# Antibody mutations against ribosome hibernation promoting factor

The antibody Fv covers one face of the bacterial ribosome hibernation promoting factor: a long helix, the strand and loop leading into it, and a neighboring patch that includes part of a second helix.

Target sequence: MFLELTGQNVKLTDGIRRQISHKFNKLDQFSHMPTKVHVVLSVHKLEHKIQATMHLPQNDLHAVASSKDMYKTIDMVLHKLKTQLNKVKDKMTAHH

Starting Fv: VH: QVQLVQSGAEVKKPGASVKVSCKASGYTFTDYEIGWFRQAPGQGLEWIGDIFPNVHLTNYNEIFKGKATMTADTSTNTAYMELSSLRSEDTAVYYCSRSSIDGSKVYWGQGTLVTVSS VL: DIQMTQRPDSLSASVGDRVTMSCKSSQSIYDSYTGKDMLTWYQQKPGQPPKLLIYWASKRASGVPDRFSGSGSGTDFTFTISSLQPEDIATYYCQNHYDTPKTFGQGTKVEIK

Predicted complex (target, then binder):
């Protein structure tokens, strides 16, 4: 997996970088596909938003989440991506 | 036990390149970042950058951008740092280091002396 | 970039003395996401790599003797050796772990009289 992090009007502290890197590494172990992921973090007032685009060989997955806690928002985005990855993997193993 | 074993000392001429290796053992290599540091003779420590091996995420100190290139080989559990266009000012001991996610545990390689002389 | 300034550059003390040194950052290194001051203290003995002593400004790493302690917050930090031992001859570094570049102080060299 190739991971790119972008902060929009928010400082990407070392703690946030390490947490995102660690958690997306676990998602990569789950996917077993060559992927590129771009993660954009932003904060407006108390709203901590994360947008992620995961580029798979044949399609892109998109996830967006927001909460009052950036660390919680990371978990929310990862859950949405994992759910979509499961649907992609299920289609790959279907018989027709 | 966690171990980081670095490649041996190197002597280089100005303008050459050097590639220092850091072989990790005793933990899951892909779970933790590897940091690179240098220490010139009689000087303090300087952070070069970090690499998270499996997700190919690198973060460089600006002064080392274009100078240092960090890579990792997850099949051999080895991190690499290459320095290009070496100058006498690059003479230093170079360290690799592995930190836990919360920073509560840090392991260091033994260091690699790179000497740049004309 | 966050600058880390240590004082003194060197000190000399007797075995059993209380030793104190300071580290000051050019801006706050308190991380509101973790609720921690992201300051690390290292010990480096001659010819050896650094050894972690203190993380989060005040938390002792595993296996580190309790004579070593850290305190402070925001921009002003202190490292203390409550009773200096002969094996404590080293240079001590603080490091910013809040933001990149993860800068170090210039070090405080501790010697025995």

All structures and binding effects here are computed from a predicted interface, not measured. Each candidate is built on and compared with the working design, the best so far. Numbering is sequential along each chain. Antibody residues are marked heavy or light, and all others belong to the target.

## 1. Heavy 30 and 33

Heavy threonine 30 to leucine and heavy glutamate 33 to aspartate both alter CDR-H1. The threonine's backbone hydrogen-bonds to Asn25, and the glutamate forms a salt bridge with Arg18 near the like-charged Asp14.

The pair is predicted to diminish binding sharply, and no reliable complex emerges. The shorter acid may fall short of Arg18, though either mutation could be responsible.

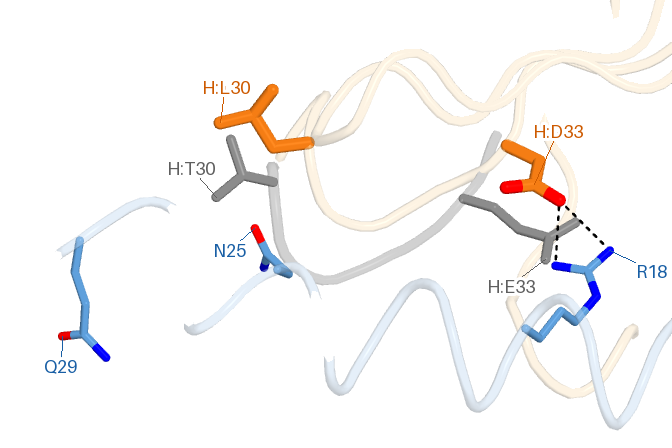
Heavy threonine 30 to leucine and glutamate 33 to aspartate near Arg18, Asn25 and Gln29, with old side chains gray, new ones orange and target residues blue. Here and below, any dashes link polar atoms that lie close in one sampled model; the discussion ignores those that don't recur across predictions.

## 2. Heavy 54 and light 102

Heavy asparagine 54 to threonine changes a CDR-H2 residue hydrogen-bonded to Asn25 and Asp28. Light lysine 102 to asparagine changes the CDR-L3 salt-bridge partner of Asp14.

This candidate comes out far behind in the prediction, its placement uncertain. Threonine has less reach and asparagine lacks charge, so two polar anchors may weaken at once.

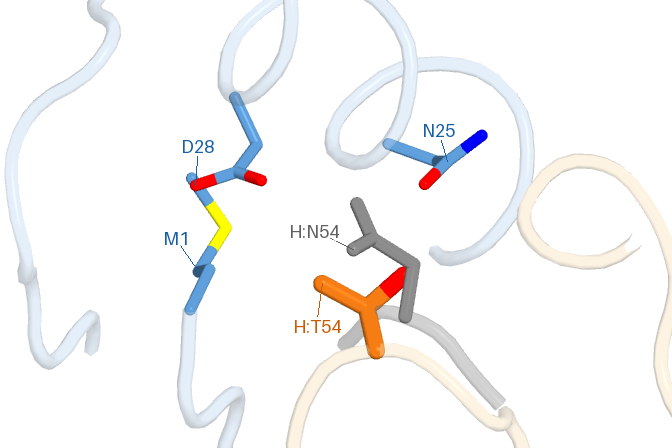
Heavy asparagine 54 to threonine, overlaid on the earlier pose beside Met1, Asn25 and Asp28.

## 3. Heavy 31

Heavy aspartate 31 to threonine affects a CDR-H1 residue that only grazes His22, Asn25 and Gln29.

Predicted binding is essentially unchanged, and the mutation is not kept. Threonine brushes His22 and Asn25, while heavy Phe52 trades contact with His22 for Arg18. The acid probably contributes little in this design.

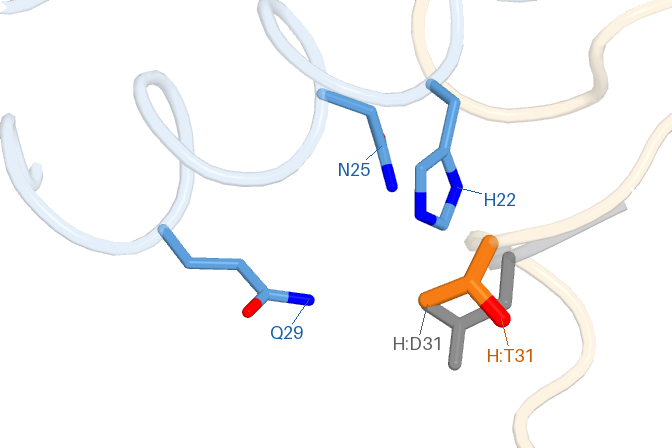
Heavy aspartate 31 to threonine beside His22, Asn25 and Gln29.

## 4. Heavy 59 and light 98

Heavy asparagine 59 to tyrosine enlarges a residue just within reach of Arg17. Light tyrosine 98 to asparagine removes a CDR-L3 ring lying against Lys11 and Thr13, at a position with a backbone hydrogen bond to Asp14.

The calculation strongly disfavors the pair and finds no dependable pose. Crowding near Arg17 and loss of the ring are both plausible causes.

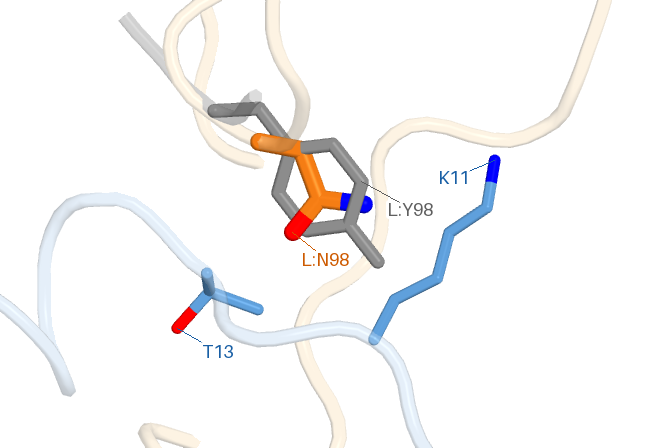
Light tyrosine 98 to asparagine beside Lys11 and Thr13.

## 5. Light 31 and 33

In CDR-L1, light aspartate 31 to proline accompanies light tyrosine 33 to phenylalanine. The aspartate skims Thr13, and the tyrosine nestles against Ile16, Met70 and Tyr71.

The predicted effect is strongly negative, leaving the binding mode unresolved. Proline may distort the loop, or the tyrosine's hydroxyl may matter more than its contacts suggest.

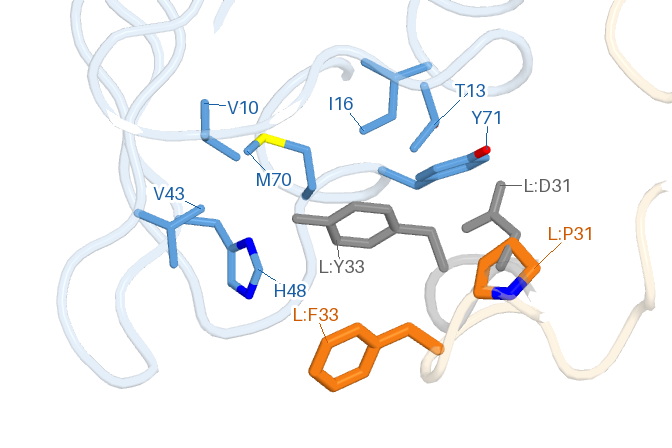
Light aspartate 31 to proline and tyrosine 33 to phenylalanine, overlaid on the earlier pose near Thr13, Ile16, Met70 and Tyr71.

## 6. Heavy 56 and 99

Heavy histidine 56 to asparagine changes the CDR-H2 residue resting on Phe2. Heavy serine 99 to phenylalanine changes a CDR-H3 residue in faint contact with Arg18.

The result is expected to be a much weaker binder, with no trustworthy pose. A large ring may not fit in the serine's space, although the two mutations are not separated here.

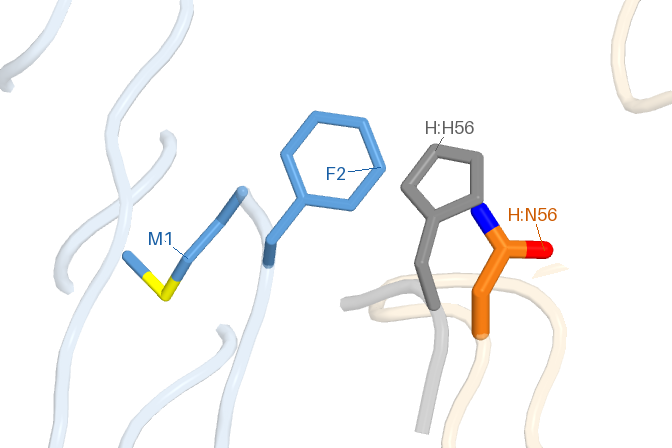
Heavy histidine 56 to asparagine beside Met1 and Phe2.

## 7. Light 98

Light tyrosine 98 to asparagine now appears alone, removing the ring that covers Lys11 and Thr13.

Again the candidate falls far behind in the prediction and cannot be placed reliably. This mutation is therefore enough to account for candidate 4. Asparagine could still make the backbone bond to Asp14, so the missing side-chain bulk is the likely cause.

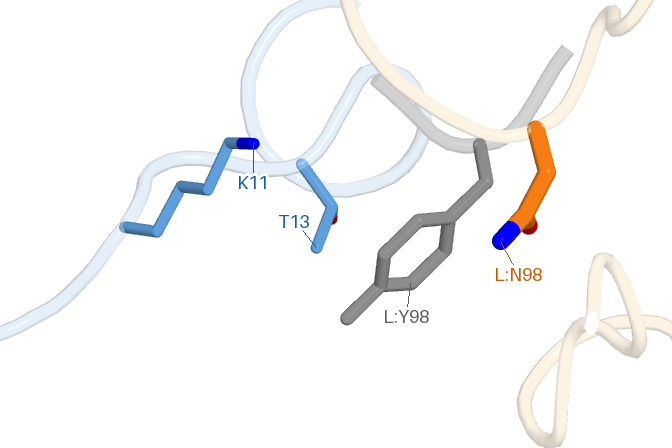
Light tyrosine 98 to asparagine, with Lys11 and Thr13.

## 8. Heavy 57

Heavy leucine 57 to tryptophan enlarges a CDR-H2 side chain that leans on Leu3 in the target's first strand.

It is predicted to diminish binding severely, and the pose becomes uncertain. Both residues are hydrophobic, so the double ring is probably too large or poorly shaped for the space.

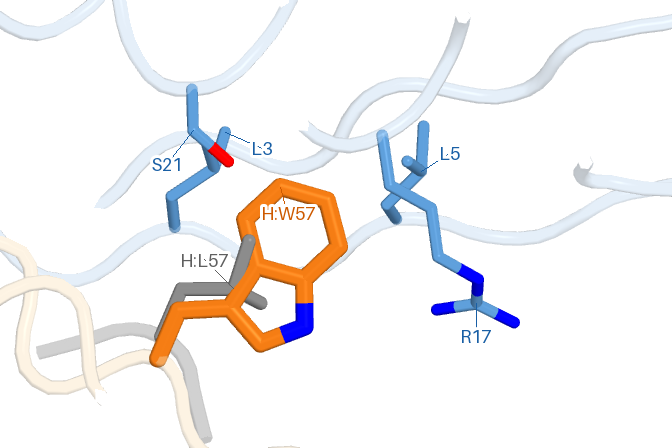
Heavy leucine 57 to tryptophan near Leu3, Leu5, Arg17 and Ser21.

## 9. Heavy 103

Heavy glycine 103 to leucine adds a side chain where CDR-H3 scarcely reaches Arg18.

The mutation is predicted to boost binding and enters the working design. Leucine lies against Arg18, probably burying the nonpolar stem of that long side chain. This appears to outweigh lost packing between heavy Asn54 and Asn25, and between light Tyr98 and Lys11.

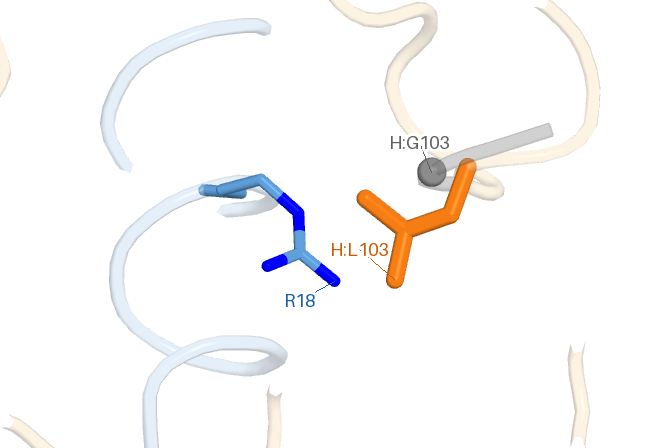
Heavy glycine 103 to leucine beside Arg18.

## 10. Heavy 55 and light 34

Heavy valine 55 to isoleucine extends a residue that contacts Met1, Leu3 and Asn25 and shares a backbone hydrogen bond with Leu3. Light threonine 34 to aspartate changes a CDR-L1 residue at the fringe of Tyr71.

The calculation favors the pair, and both join the working design. Isoleucine keeps the valine's contacts and adds Ser21, while aspartate presses against Tyr71 and hydrogen-bonds to it. Either gain could explain the result, which comes despite heavy Glu33 losing its packing against Arg18.

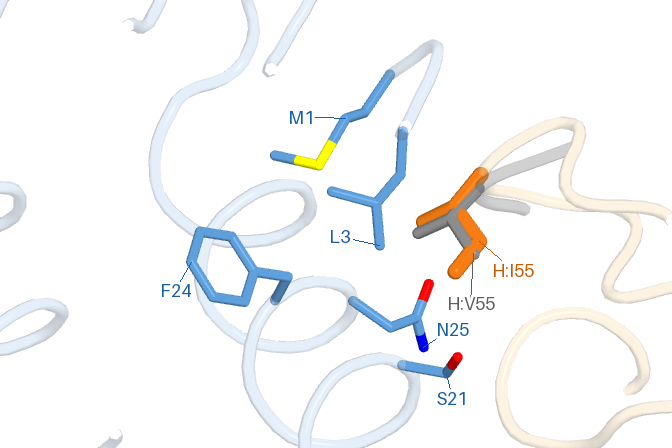
Heavy valine 55 to isoleucine among Met1, Leu3, Ser21, Phe24 and Asn25.

## 11. Heavy 52 and 59

Heavy phenylalanine 52 to tyrosine adds a hydroxyl to a CDR-H2 ring lying on Ser21 and Asn25. Heavy asparagine 59 to aspartate puts a charge at the edge of Arg17.

The predicted effect is negative. Yet tyrosine adds contact with His22 and aspartate forms a salt bridge with Arg17, so the contacts do not explain the loss. Burying more polar groups may cost more than it returns.

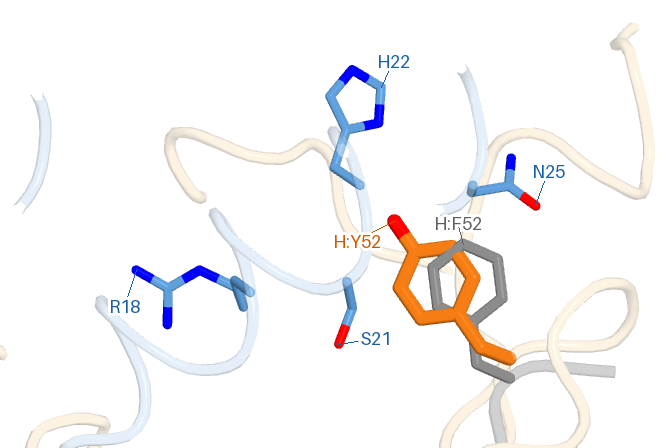
Heavy phenylalanine 52 to tyrosine near Arg18, Ser21, His22 and Asn25.

## 12. Heavy 101 and light 100

Heavy isoleucine 101 to valine trims a CDR-H3 residue that touches His22 and hydrogen-bonds through its backbone to Arg18. Light threonine 100 to leucine changes a CDR-L3 residue marginally near Asp14.

The prediction is about level, so the working design stands. Valine retains both interactions and adds packing against Arg18. Leucine reaches Arg17, but light Lys102 loses its packing against Asp14.

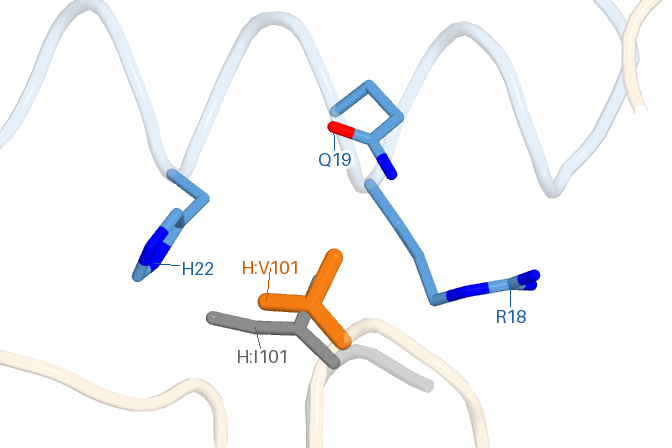
Heavy isoleucine 101 to valine beside Arg18, Gln19 and His22.

## 13. Light 100

Light threonine 100 to leucine is tried alone, replacing the residue that grazes Asp14.

The calculation shows no real change, and the mutation is dropped. The same exchange of contacts at Arg17 and Asp14 appears, and the two may cancel. By comparison, the valine in candidate 12 also looks neutral.

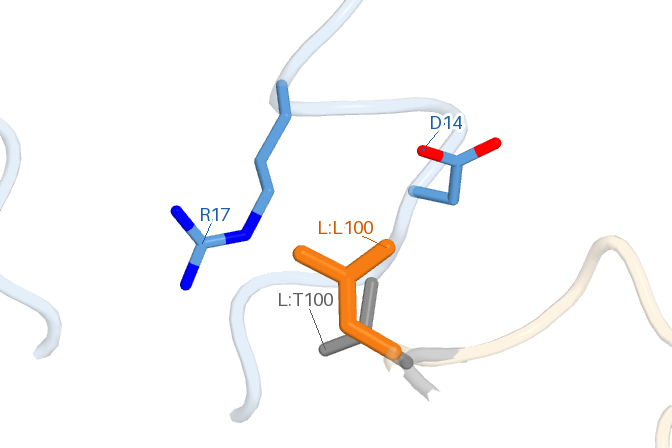
Light threonine 100 to leucine near Asp14 and Arg17.

## 14. Light 31 and 98

Light aspartate 31 to proline replaces a residue now hydrogen-bonded to Thr13. Light tyrosine 98 to phenylalanine takes the hydroxyl off a ring that again contacts both Lys11 and Thr13.

This candidate is expected to be a weaker binder. Proline makes no steady contact, and phenylalanine keeps only the backbone bond to Asp14. Both loosen the hold around Thr13, which probably explains the decline.

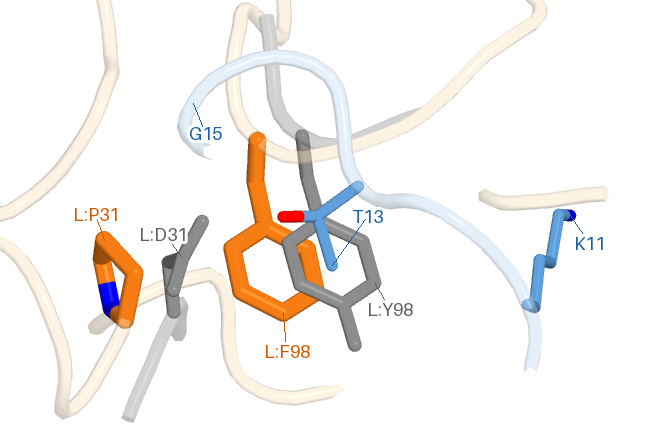
Light aspartate 31 to proline and tyrosine 98 to phenylalanine near Lys11, Thr13 and Gly15.

## 15. Heavy 103 and light 34

Heavy leucine 103 to glycine and light aspartate 34 to threonine restore two starting residues. The leucine rests on Arg18, and the aspartate hydrogen-bonds to Tyr71.

The reversal comes out behind in the prediction. Both positions make only faint contact, and Arg18 instead gains a salt bridge with heavy Glu33 and hydrogen bonds with heavy Ser99 and Ser100. These apparently cannot compensate, though the cost cannot be split between the mutations.

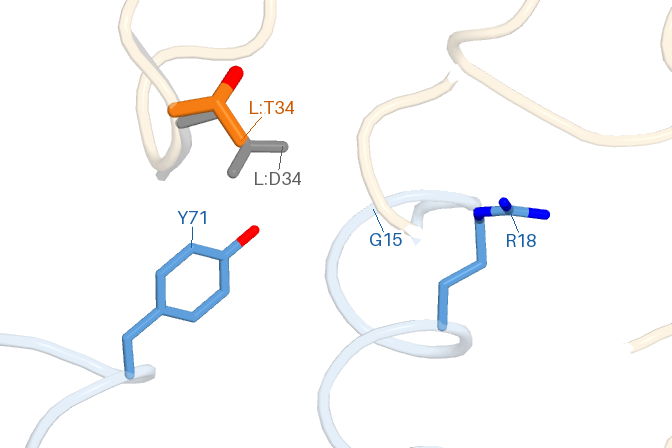
Light aspartate 34 to threonine near Gly15, Arg18 and Tyr71.

## 16. Heavy 31 and 55

Heavy aspartate 31 to glutamate lengthens a residue now hydrogen-bonded to Gln29. Heavy isoleucine 55 to glutamine makes a polar residue of one that contacts Met1, Leu3, Ser21 and Asn25.

The pair is disfavored by the calculation. Glutamate trades the Gln29 bond for a backbone bond to His22. Glutamine hydrogen-bonds to the Ser21 backbone but loses Met1, Asn25 and the backbone bond to Leu3, and heavy Leu57 also leaves Leu3. A weaker grip on the strand is the likely cause.

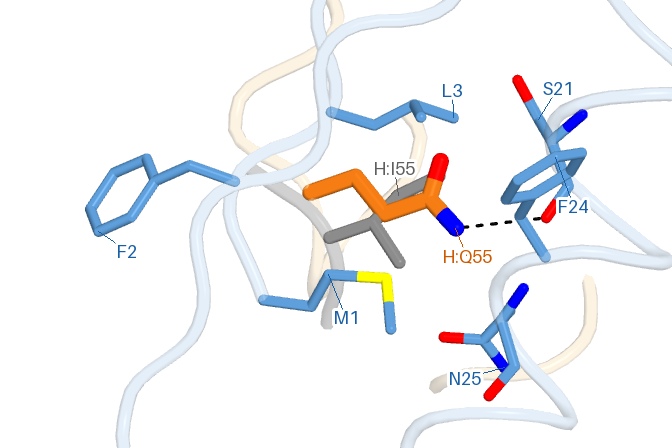
Heavy isoleucine 55 to glutamine among Met1, Leu3, Ser21 and Asn25.

## 17. Heavy 59 and light 33

Heavy asparagine 59 to proline changes the residue skirting Arg17. Light tyrosine 33 to glutamine removes the ring seated against Ile16, His48, Met70 and Tyr71.

A large loss of binding is predicted, with no settled pose. Glutamine probably fills this largely hydrophobic patch poorly, but proline could also disturb the heavy chain's backbone.

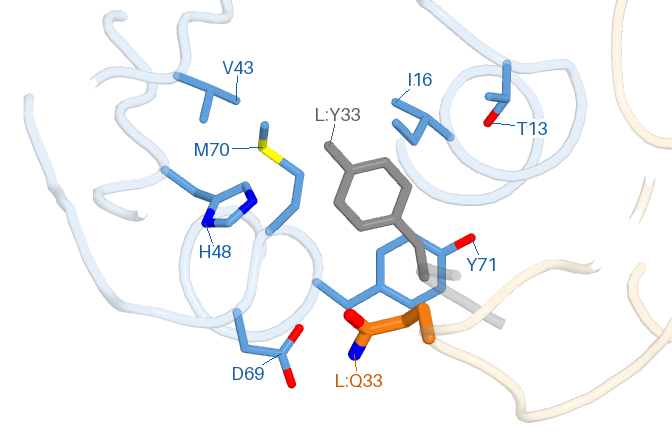
Light tyrosine 33 to glutamine, overlaid on the earlier pose near Ile16, His48, Met70 and Tyr71.

## 18. Heavy 56 and 57

Heavy histidine 56 to asparagine and heavy leucine 57 to phenylalanine change neighbors that rest on Phe2 and Leu3, respectively.

The pair comes out ahead in the prediction and becomes the working design. Asparagine keeps Phe2 and adds a hydrogen bond to the Met1 backbone, while phenylalanine spans Leu3, Leu5 and Ser21. A single ring seems to fit where tryptophan does not, though neither mutation can be credited alone. Asparagine's presence here also points suspicion at heavy Phe99 in candidate 6.

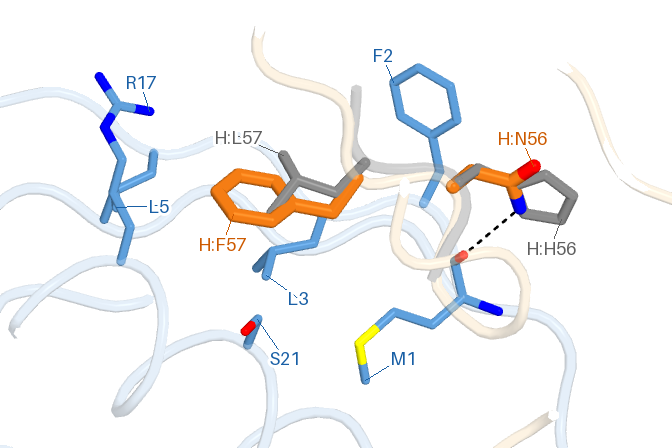
Heavy histidine 56 to asparagine and leucine 57 to phenylalanine near Met1, Phe2, Leu3, Leu5 and Ser21.

## The resulting design

Candidate 18 is the best overall and is expected to be a much stronger binder than the start, with a confidently modelled interface. It carries five mutations: heavy Ile55, Asn56, Phe57 and Leu103, and light Asp34.

Final Fv: VH: QVQLVQSGAEVKKPGASVKVSCKASGYTFTDYEIGWFRQAPGQGLEWIGDIFPNINFTNYNEIFKGKATMTADTSTNTAYMELSSLRSEDTAVYYCSRSSIDLSKVYWGQGTLVTVSS VL: DIQMTQRPDSLSASVGDRVTMSCKSSQSIYDSYDGKDMLTWYQQKPGQPPKLLIYWASKRASGVPDRFSGSGSGTDFTFTISSLQPEDIATYYCQNHYDTPKTFGQGTKVEIK

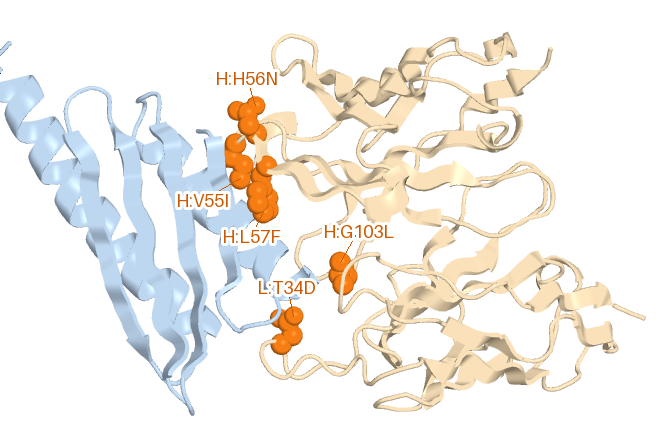
The final complex, with the target pale blue, the antibody pale orange and side chains that differ from the start as orange spheres.

## What the target wants

The predictions favor hydrophobic cover on the target's first strand, with isoleucine at heavy 55, phenylalanine at heavy 57 and backbone bonding to Met1 and Leu3. Along the helix, they favor heavy Phe52 over Ser21 and His22, with aliphatic side chains at heavy 101 and 103 against Arg18.

The favored design keeps two tyrosines: light 98 over Lys11 and Thr13, and light 33 against Ile16, His48, Met70 and Tyr71. Its polar anchors include heavy Asn54 to Asn25 and Asp28, light Asp34 to Tyr71, light Asp99 to Lys11, and light Lys102 to Asp14.

The clearest things to avoid are tryptophan at heavy 57 and asparagine at light 98, each strongly disfavored alone. Prolines, glutamine at heavy 55, phenylalanine at heavy 99 and replacements for light Tyr33 are suspect only from paired mutations. An added salt bridge to Arg17 or Arg18 does not guarantee better predicted binding.